# Mutating a minibinder against a Haladaptatus thioredoxin family protein

The target is a thioredoxin family protein from an unclassified Haladaptatus.

Target sequence: MTVTLKDFYADWCGPCKTQDPILDELEEDWGDVSFEKVNVDEEQDIANEYQVRSLPTLIIENDDGVVERFVGVTQREDIEAALEKASA

Starting binder: NNYYRYGGVTLADLDEAVDLLERYVDEVDRNGEASDPVDDALQQIAYLLKVDGPGDARDVGERAIDYFRRPGEIDEMRDVLRDARRLRDEAANQ

A model of the two together, with the target as the first chain:
Amino acid sequence: MTVTLKDFYADWCGPCKTQDPILDELEEDWGDVSFEKVNVDEEQDIANEYQVRSLPTLIIENDDGVVERFVGVTQREDIEAALEKASA
Amino acid sequence: NNYYRYGGVTLADLDEAVDLLERYVDEVDRNGEASDPVDDALQQIAYLLKVDGPGDARDVGERAIDYFRRPGEIDEMRDVLRDARRLRDEAANQ
Repeated sequence: MTVTLKDFYADWCGPCKTQDPILDELEEDWGDVSFEKVNVDEEQDIANEYQVRSLPTLIIENDDGVVERFVGVTQREDIEAALEKASA
Repeated sequence: NNYYRYGGVTLADLDEAVDLLERYVDEVDRNGEASDPVDDALQQIAYLLKVDGPGDARDVGERAIDYFRRPGEIDEMRDVLRDARRLRDEAANQ
């Protein structure tokens, strides 16, 4: 099962900067998960495809599709639960 | 309740944008900067307008985002507020 976490962000987004260190720590511990940062100013088509309408938005997906969507700053514990669900 | 629906933007969204722009400008005038809750909420509604807003509503969202990207004189955001009020008033009269 291939698991991807997409982090939709922008450089002007204050709450996105709060989310960043949480994701950095997760990436160190979850080496089998692909962490993809999507800058919505540069990749508007991808943001539109996922219907991202607020920032930050985290989307966790696997081979079966989207497993979880989080809007707003999301704590490590909630993200880890979704990563475990996506890996099962 | 009159909904101005182009894409996903409603009259309620326009009302919220005006309210947040008014609060943003007022806080900058009084305090030199906006509080984090107002700043964050305005960013959210501005992004919604940018991605889902038709015509002039999209322009309002883009200009607010441009201000966050490269802050300038607060008069730039007062201009955005003026246009947002005009859009809200036009939508409410339909």

All structures and binding effects described here are predicted by computer, not measured in a lab.

## Round 1: D40→M and Q44→K

D40→M and Q44→K together are predicted to weaken binding relative to the starting design, our first baseline. Both sit in the binder's helix 3, where D40 rests against the target's P15 and Q44 grazes its R53, S54 and L55. The mutant cannot be placed reliably on the target, so its new contacts are unknown. Lysine might be unwelcome near the positive R53, or methionine a poor fit beside P15. We keep the baseline.

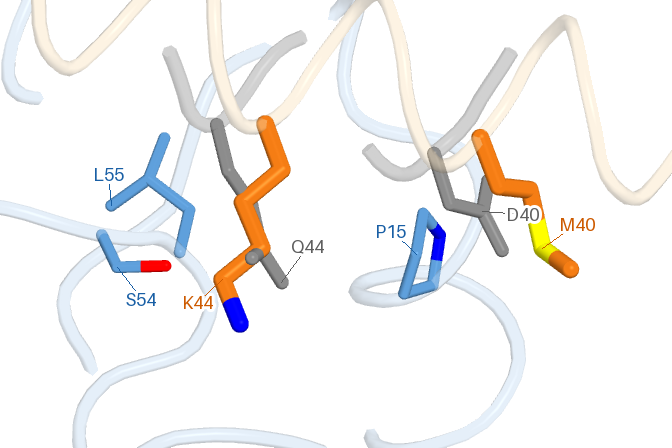
Q44→K and D40→M near the target's P15, S54 and L55, with old side chains in gray, new ones in orange and target residues in blue. The close-ups each come from a single predicted structure, whose polar contacts are dashed; the text goes by what most predictions agree on, which may be fewer bonds.

## Round 2: L48→E and R69→Q

With L48→E and R69→Q, the binder is predicted to bind more weakly. In the baseline, L48 in helix 3 lies against the target's R53, while R69 in helix 4 touches the target's W12 and forms a salt bridge with its D41. No dependable complex emerges for the mutant. Glutamate could in principle pair with R53, but it gives up leucine's greasy surface, and neutral glutamine cannot make a salt bridge. Either loss could matter, and neither mutation is kept.

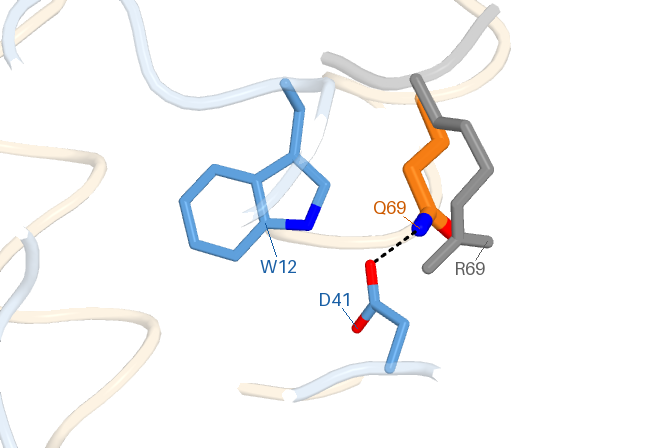
R69→Q with the target's W12 and D41.

## Round 3: P54→E and E76→D

P54→E and E76→D are predicted to be harmless, leaving binding about where it was. Binder position 54 is in a loop and 76 is in helix 5, and neither holds a consistent contact with the target before or after. Elsewhere, the binder's L48 loses touch with the target's R53, at no apparent net cost. The baseline stands.

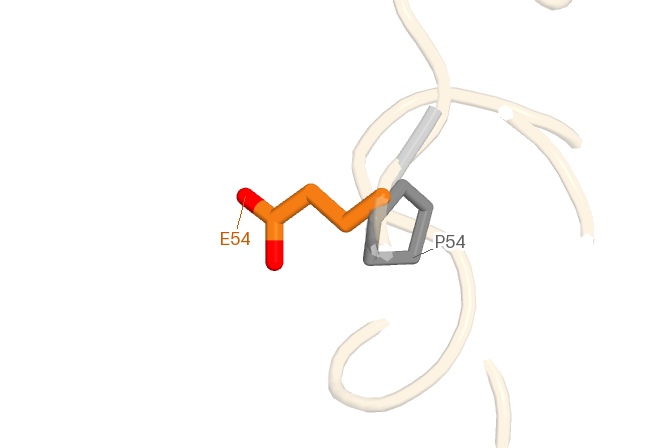
P54→E, with no target residue close enough to draw.

## Round 4: Q43→T and P54→L

The pairing of Q43→T with P54→L is predicted to strengthen binding. In helix 3, Q43 leans on the target's W12, whereas the new threonine meets its C13 and P15. The binder's F68 also picks up a contact with W12. Position 54 stays clear of the target.

A short, branched side chain may let helix 3 settle more snugly here, although an indirect effect of replacing the loop proline is also possible. Both mutations enter the baseline.

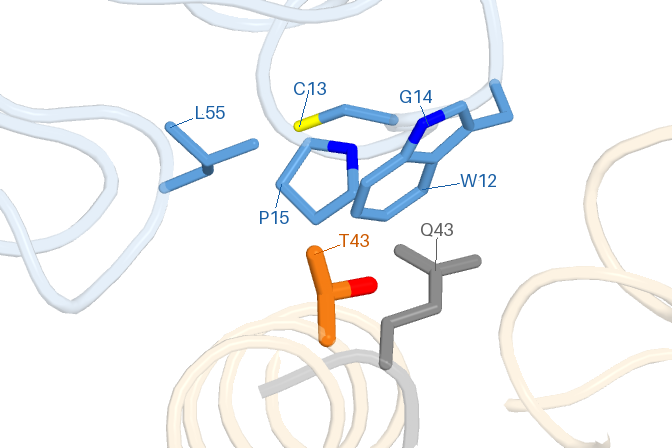
Q43→T among the target's W12, C13, G14, P15 and L55.

## Round 5: Y47→W and I65→R

Y47→W plus I65→R is predicted to be very harmful. The binder's Y47 is the hub of the interface, reaching from helix 3 to the target's W12, V40, V52, R53, S54 and L55. I65, in helix 4, adds a hydrophobic contact with W12. The mutant has no trustworthy binding position. Tryptophan may be too big for the space tyrosine fills, and arginine may cover W12 less well than isoleucine. Both are dropped.

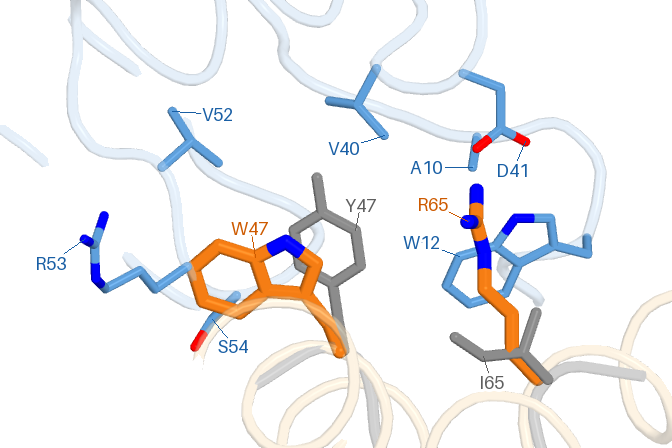
Y47→W and I65→R, laid onto the earlier design's pose, with the target's A10, W12, V40, D41, V52, R53 and S54.

## Round 6: I65→Y and R69→Y

Two tyrosines in helix 4, I65→Y and R69→Y, are predicted to weaken binding. Where I65 touches only the target's W12, Y65 touches and hydrogen-bonds to both W12 and D41. The binder's Q44 also gains a contact with W12 and a hydrogen bond to the backbone of the target's L55.

But Y69 keeps neither arginine's W12 contact nor its salt bridge to D41, and the binder's Y47 slips off the target's V52 and L55. These losses seem to outweigh the gains, a reminder that new hydrogen bonds can come at the expense of the central fit. The baseline is unchanged.

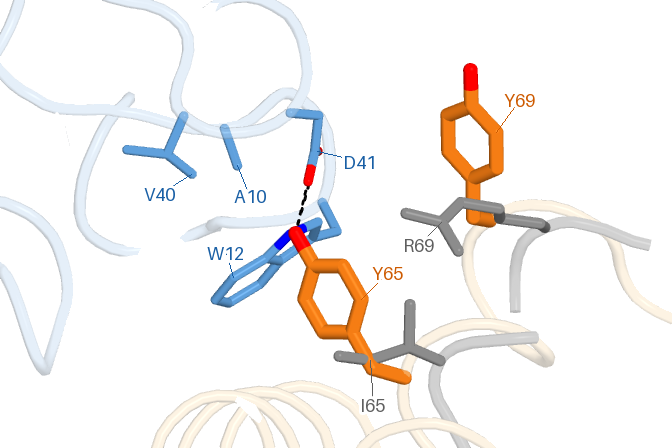
I65→Y and R69→Y with the target's A10, W12, V40 and D41, the old binder laid onto the new pose.

## Round 7: D40→E and R69→L

The binder carrying D40→E and R69→L is predicted to bind far more weakly, and its placement becomes uncertain. Glutamate keeps the charge of D40 but is longer, which may not suit its spot against the target's P15. Leucine at 69 could still offer the target's W12 a nonpolar surface, but cannot pair with its D41. We cannot tell which matters more, and both are discarded.

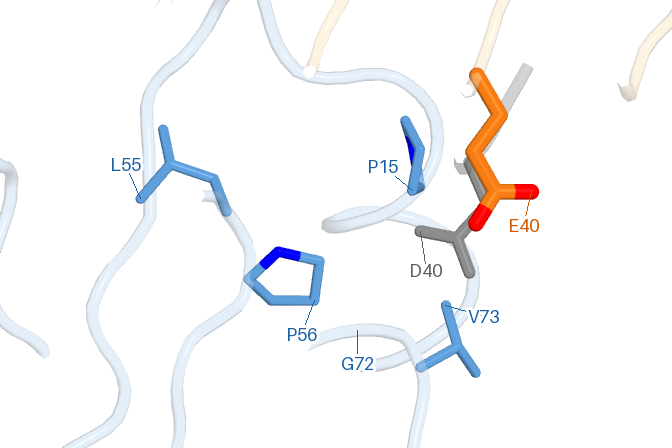
D40→E near the target's P15, L55, P56, G72 and V73.

## Round 8: Q44→H and V51→F

Q44→H and V51→F are predicted to weaken binding sharply. Along the binder's helix 3, Q44 sits against the target's S54 and V51 against its R53. With rings at both positions, the model finds no convincing way to dock the binder. Rigid, bulky side chains may crowd this target loop, even though aromatic rings often stack well with arginine. The baseline stays.

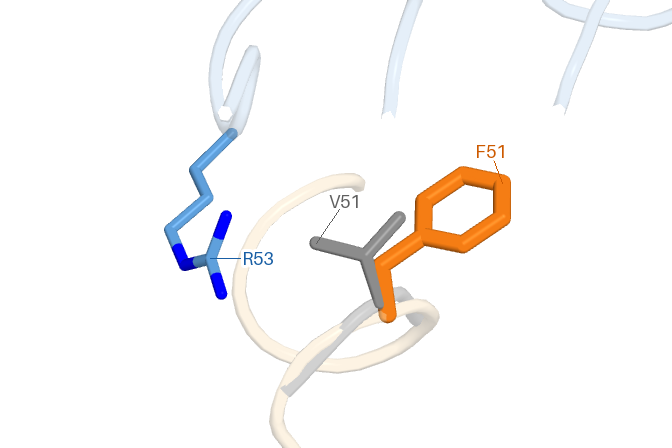
V51→F beside the target's R53, the variant laid onto the earlier design's pose.

## Round 9: D39→R and E76→D

With D39→R and E76→D, the binder is predicted to bind much more tightly. D39, in helix 3, only brushes the target's G14 and P15, while R39 hydrogen-bonds to the backbone of its W12. The binder's Q44 gains a hydrogen bond to the backbone of the target's L55, and F68 loses its W12 contact.

Arginine is long and can donate hydrogen bonds to a backbone carbonyl, which a charged aspartate cannot. Position 76 remains off the interface, and E76→D was part of the neutral pair in round 3, so R39 is the likelier cause, though it is not tested alone. Both mutations are carried forward.

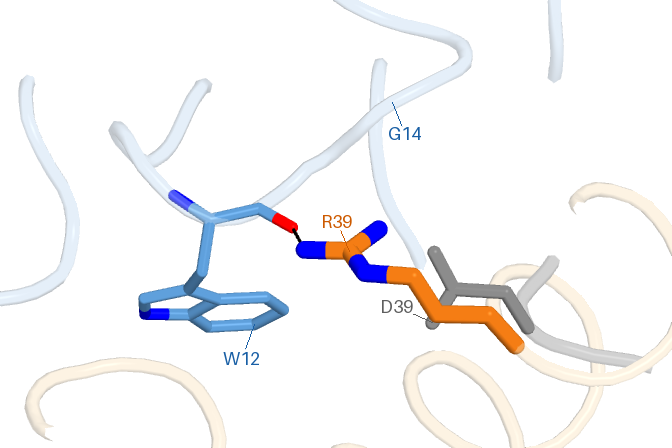
D39→R with the target's W12 and G14, the old binder laid onto the new pose.

## Round 10: R39→M and D40→I

R39→M together with D40→I is predicted to be strongly harmful, leaving no well-defined complex. Methionine's side chain cannot replace arginine's hydrogen bond to the target's W12 backbone. Isoleucine, taking over from the aspartate against the target's P15, is branched and less favorable near the start of a helix, where aspartate often helps. Either could explain the drop, and we retain R39 and D40.

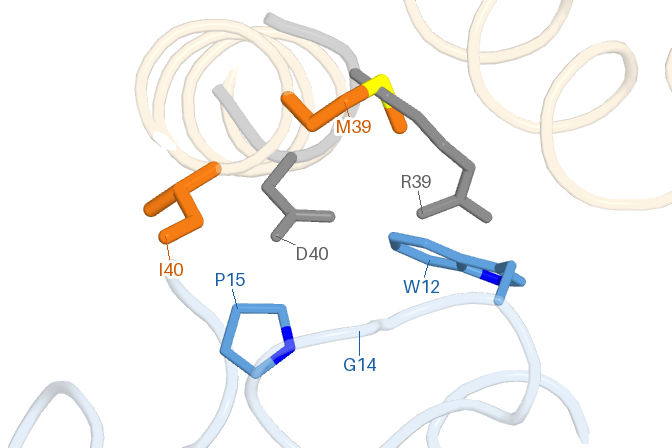
D40→I and R39→M near the target's W12, G14 and P15.

## Round 11: K50→A and D89→R

K50→A and D89→R are predicted to be helpful. The binder's K50, in helix 3, just skims the target's Q44, and alanine makes no lasting contact. Position 89, in helix 5, is off the interface with either residue. The contacts do not explain the gain, though helix stability or overall charge could play a part. This variant becomes the baseline.

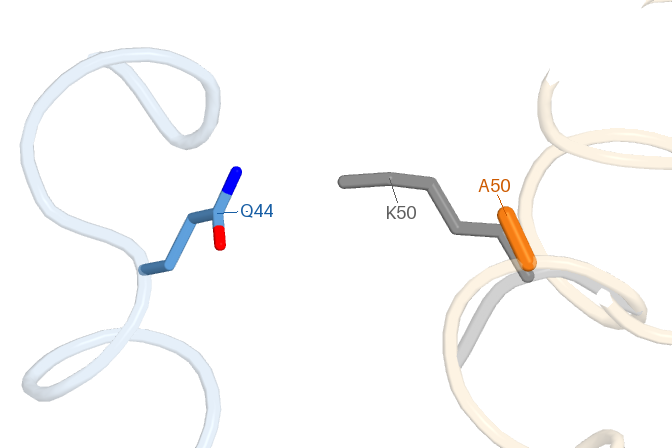
K50→A near the target's Q44.

## Round 12: L48→R and V51→S

The combination of L48→R and V51→S is predicted to weaken binding greatly. The binder's L48 and V51 both press against the target's R53, whose long side chain offers a good deal of nonpolar surface. R48 instead puts a positive charge close to R53, and little S51 only just reaches the target's V52 and R53. Charge repulsion and lost packing probably both contribute. Neither mutation survives.

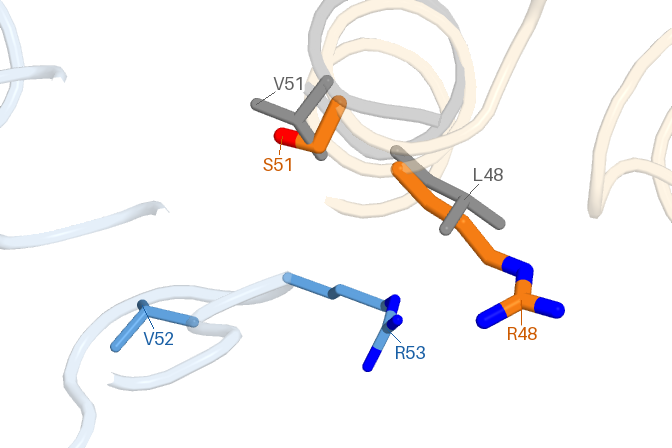
V51→S and L48→R with the target's V52 and R53.

## Round 13: I65→M and F68→H

After I65→M and F68→H, the binder is predicted to bind much more weakly. Both are in helix 4, where I65 lies against the target's W12 and F68 has only a glancing contact with it. The mutant's position on the target is unresolved. Flexible methionine and polar histidine may make a poorer surface for the tryptophan ring, or may unsettle the binder's own packing. We stay with the baseline.

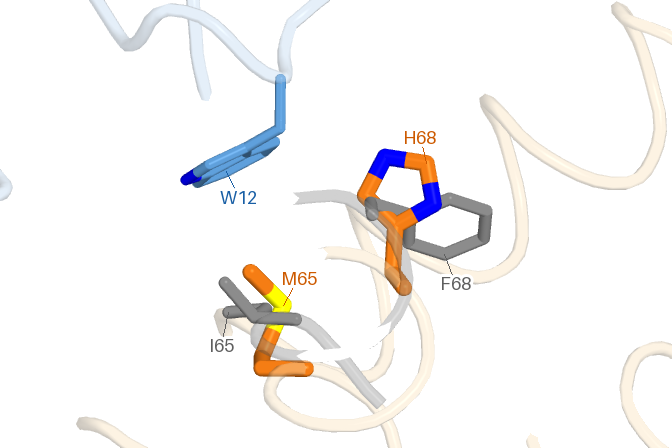
I65→M and F68→H beside the target's W12.

## Round 14: P37→A and R86→E

P37→A and R86→E are predicted to make little difference to binding. Binder positions 37, in helix 3, and 86, in helix 5, have no persistent target contact in either version, which may be why even a charge reversal is tolerated. They are not adopted.

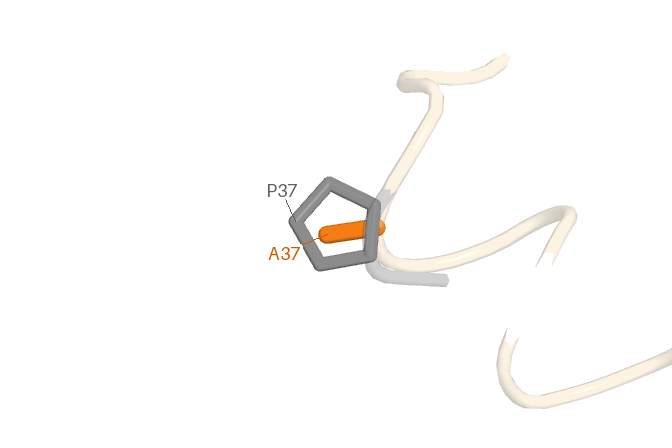
P37→A, with no target residue near enough to show.

## Round 15: T43→W and I65→Y

T43→W with I65→Y is predicted to be severely harmful. In the current baseline, the binder's T43 and I65 both touch the target's W12, from helices 3 and 4 respectively. Enlarging both leaves no credible docked structure, plausibly because two more rings cannot fit around W12. Y65 did find room in round 6, which casts some suspicion on W43, but that design differed elsewhere too. Both are set aside.

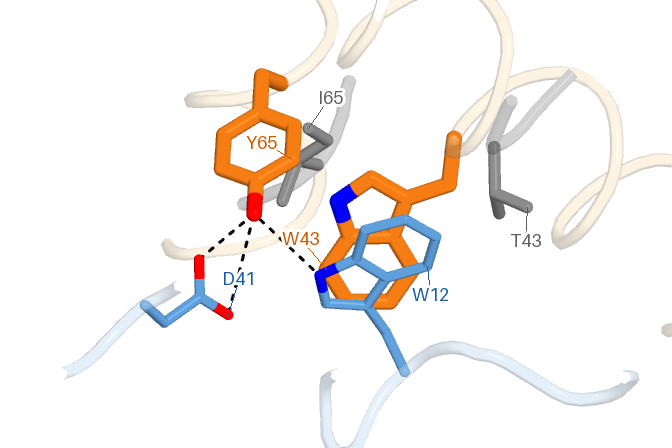
T43→W and I65→Y with the target's W12 and D41.

## Round 16: T43→S and R69→K

T43→S and R69→K are predicted to be harmless, with no clear gain. Serine at binder position 43 preserves threonine's contact with the target's W12. At 69, arginine's salt bridge to the target's D41 gives way to lysine contacts with W12 and D41. Keeping one side chain small and the other long and positive appears to be enough. The baseline is retained.

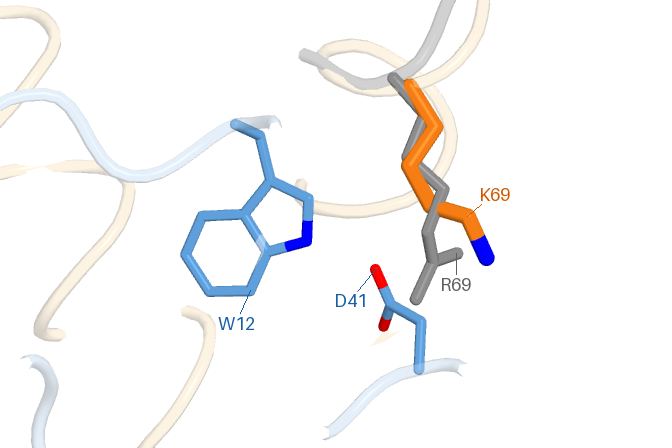
R69→K with the target's W12 and D41.

## What this target wants from a binder

The best design overall comes from round 11 and carries D39→R, Q43→T, K50→A, P54→L, E76→D and D89→R. Its interface is modelled with confidence, and it is predicted to bind far more tightly than the starting design.

Final binder: NNYYRYGGVTLADLDEAVDLLERYVDEVDRNGEASDPVRDALTQIAYLLAVDGLGDARDVGERAIDYFRRPGEIDDMRDVLRDARRLRREAANQ

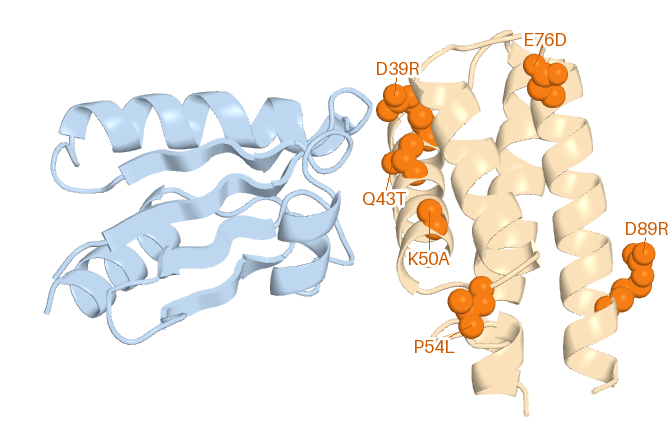
The whole final complex, with the target in pale blue, the binder in pale orange and side chains that differ from the start as orange spheres.

The predictions favor a binder whose helix 3 spans the target's W12 and its V52–L55 loop, with tyrosine at binder position 47 touching both. Mutations always came in pairs, so preferences at single positions are inferences.

Around the target's W12, the favored binder has arginine at 39 to hydrogen-bond to the backbone, a small threonine or serine at 43, and isoleucine at 65. Aspartate at 40 sits against the target's P15, and arginine or lysine at 69 meets its D41. Along the loop, the binder's Q44 hydrogen-bonds to the target's S54 and L55 backbone. The target's R53 is held by the binder's hydrophobic L48 and V51 and a salt bridge from D52.

The predictions argue against larger rings at binder positions 43, 44, 47 and 51, a positive charge beside the target's R53, and the loss of positive charge at binder position 39 or 69. Every variant that replaces the binder's D40 or I65 is also predicted to bind more weakly, so both are best left in place.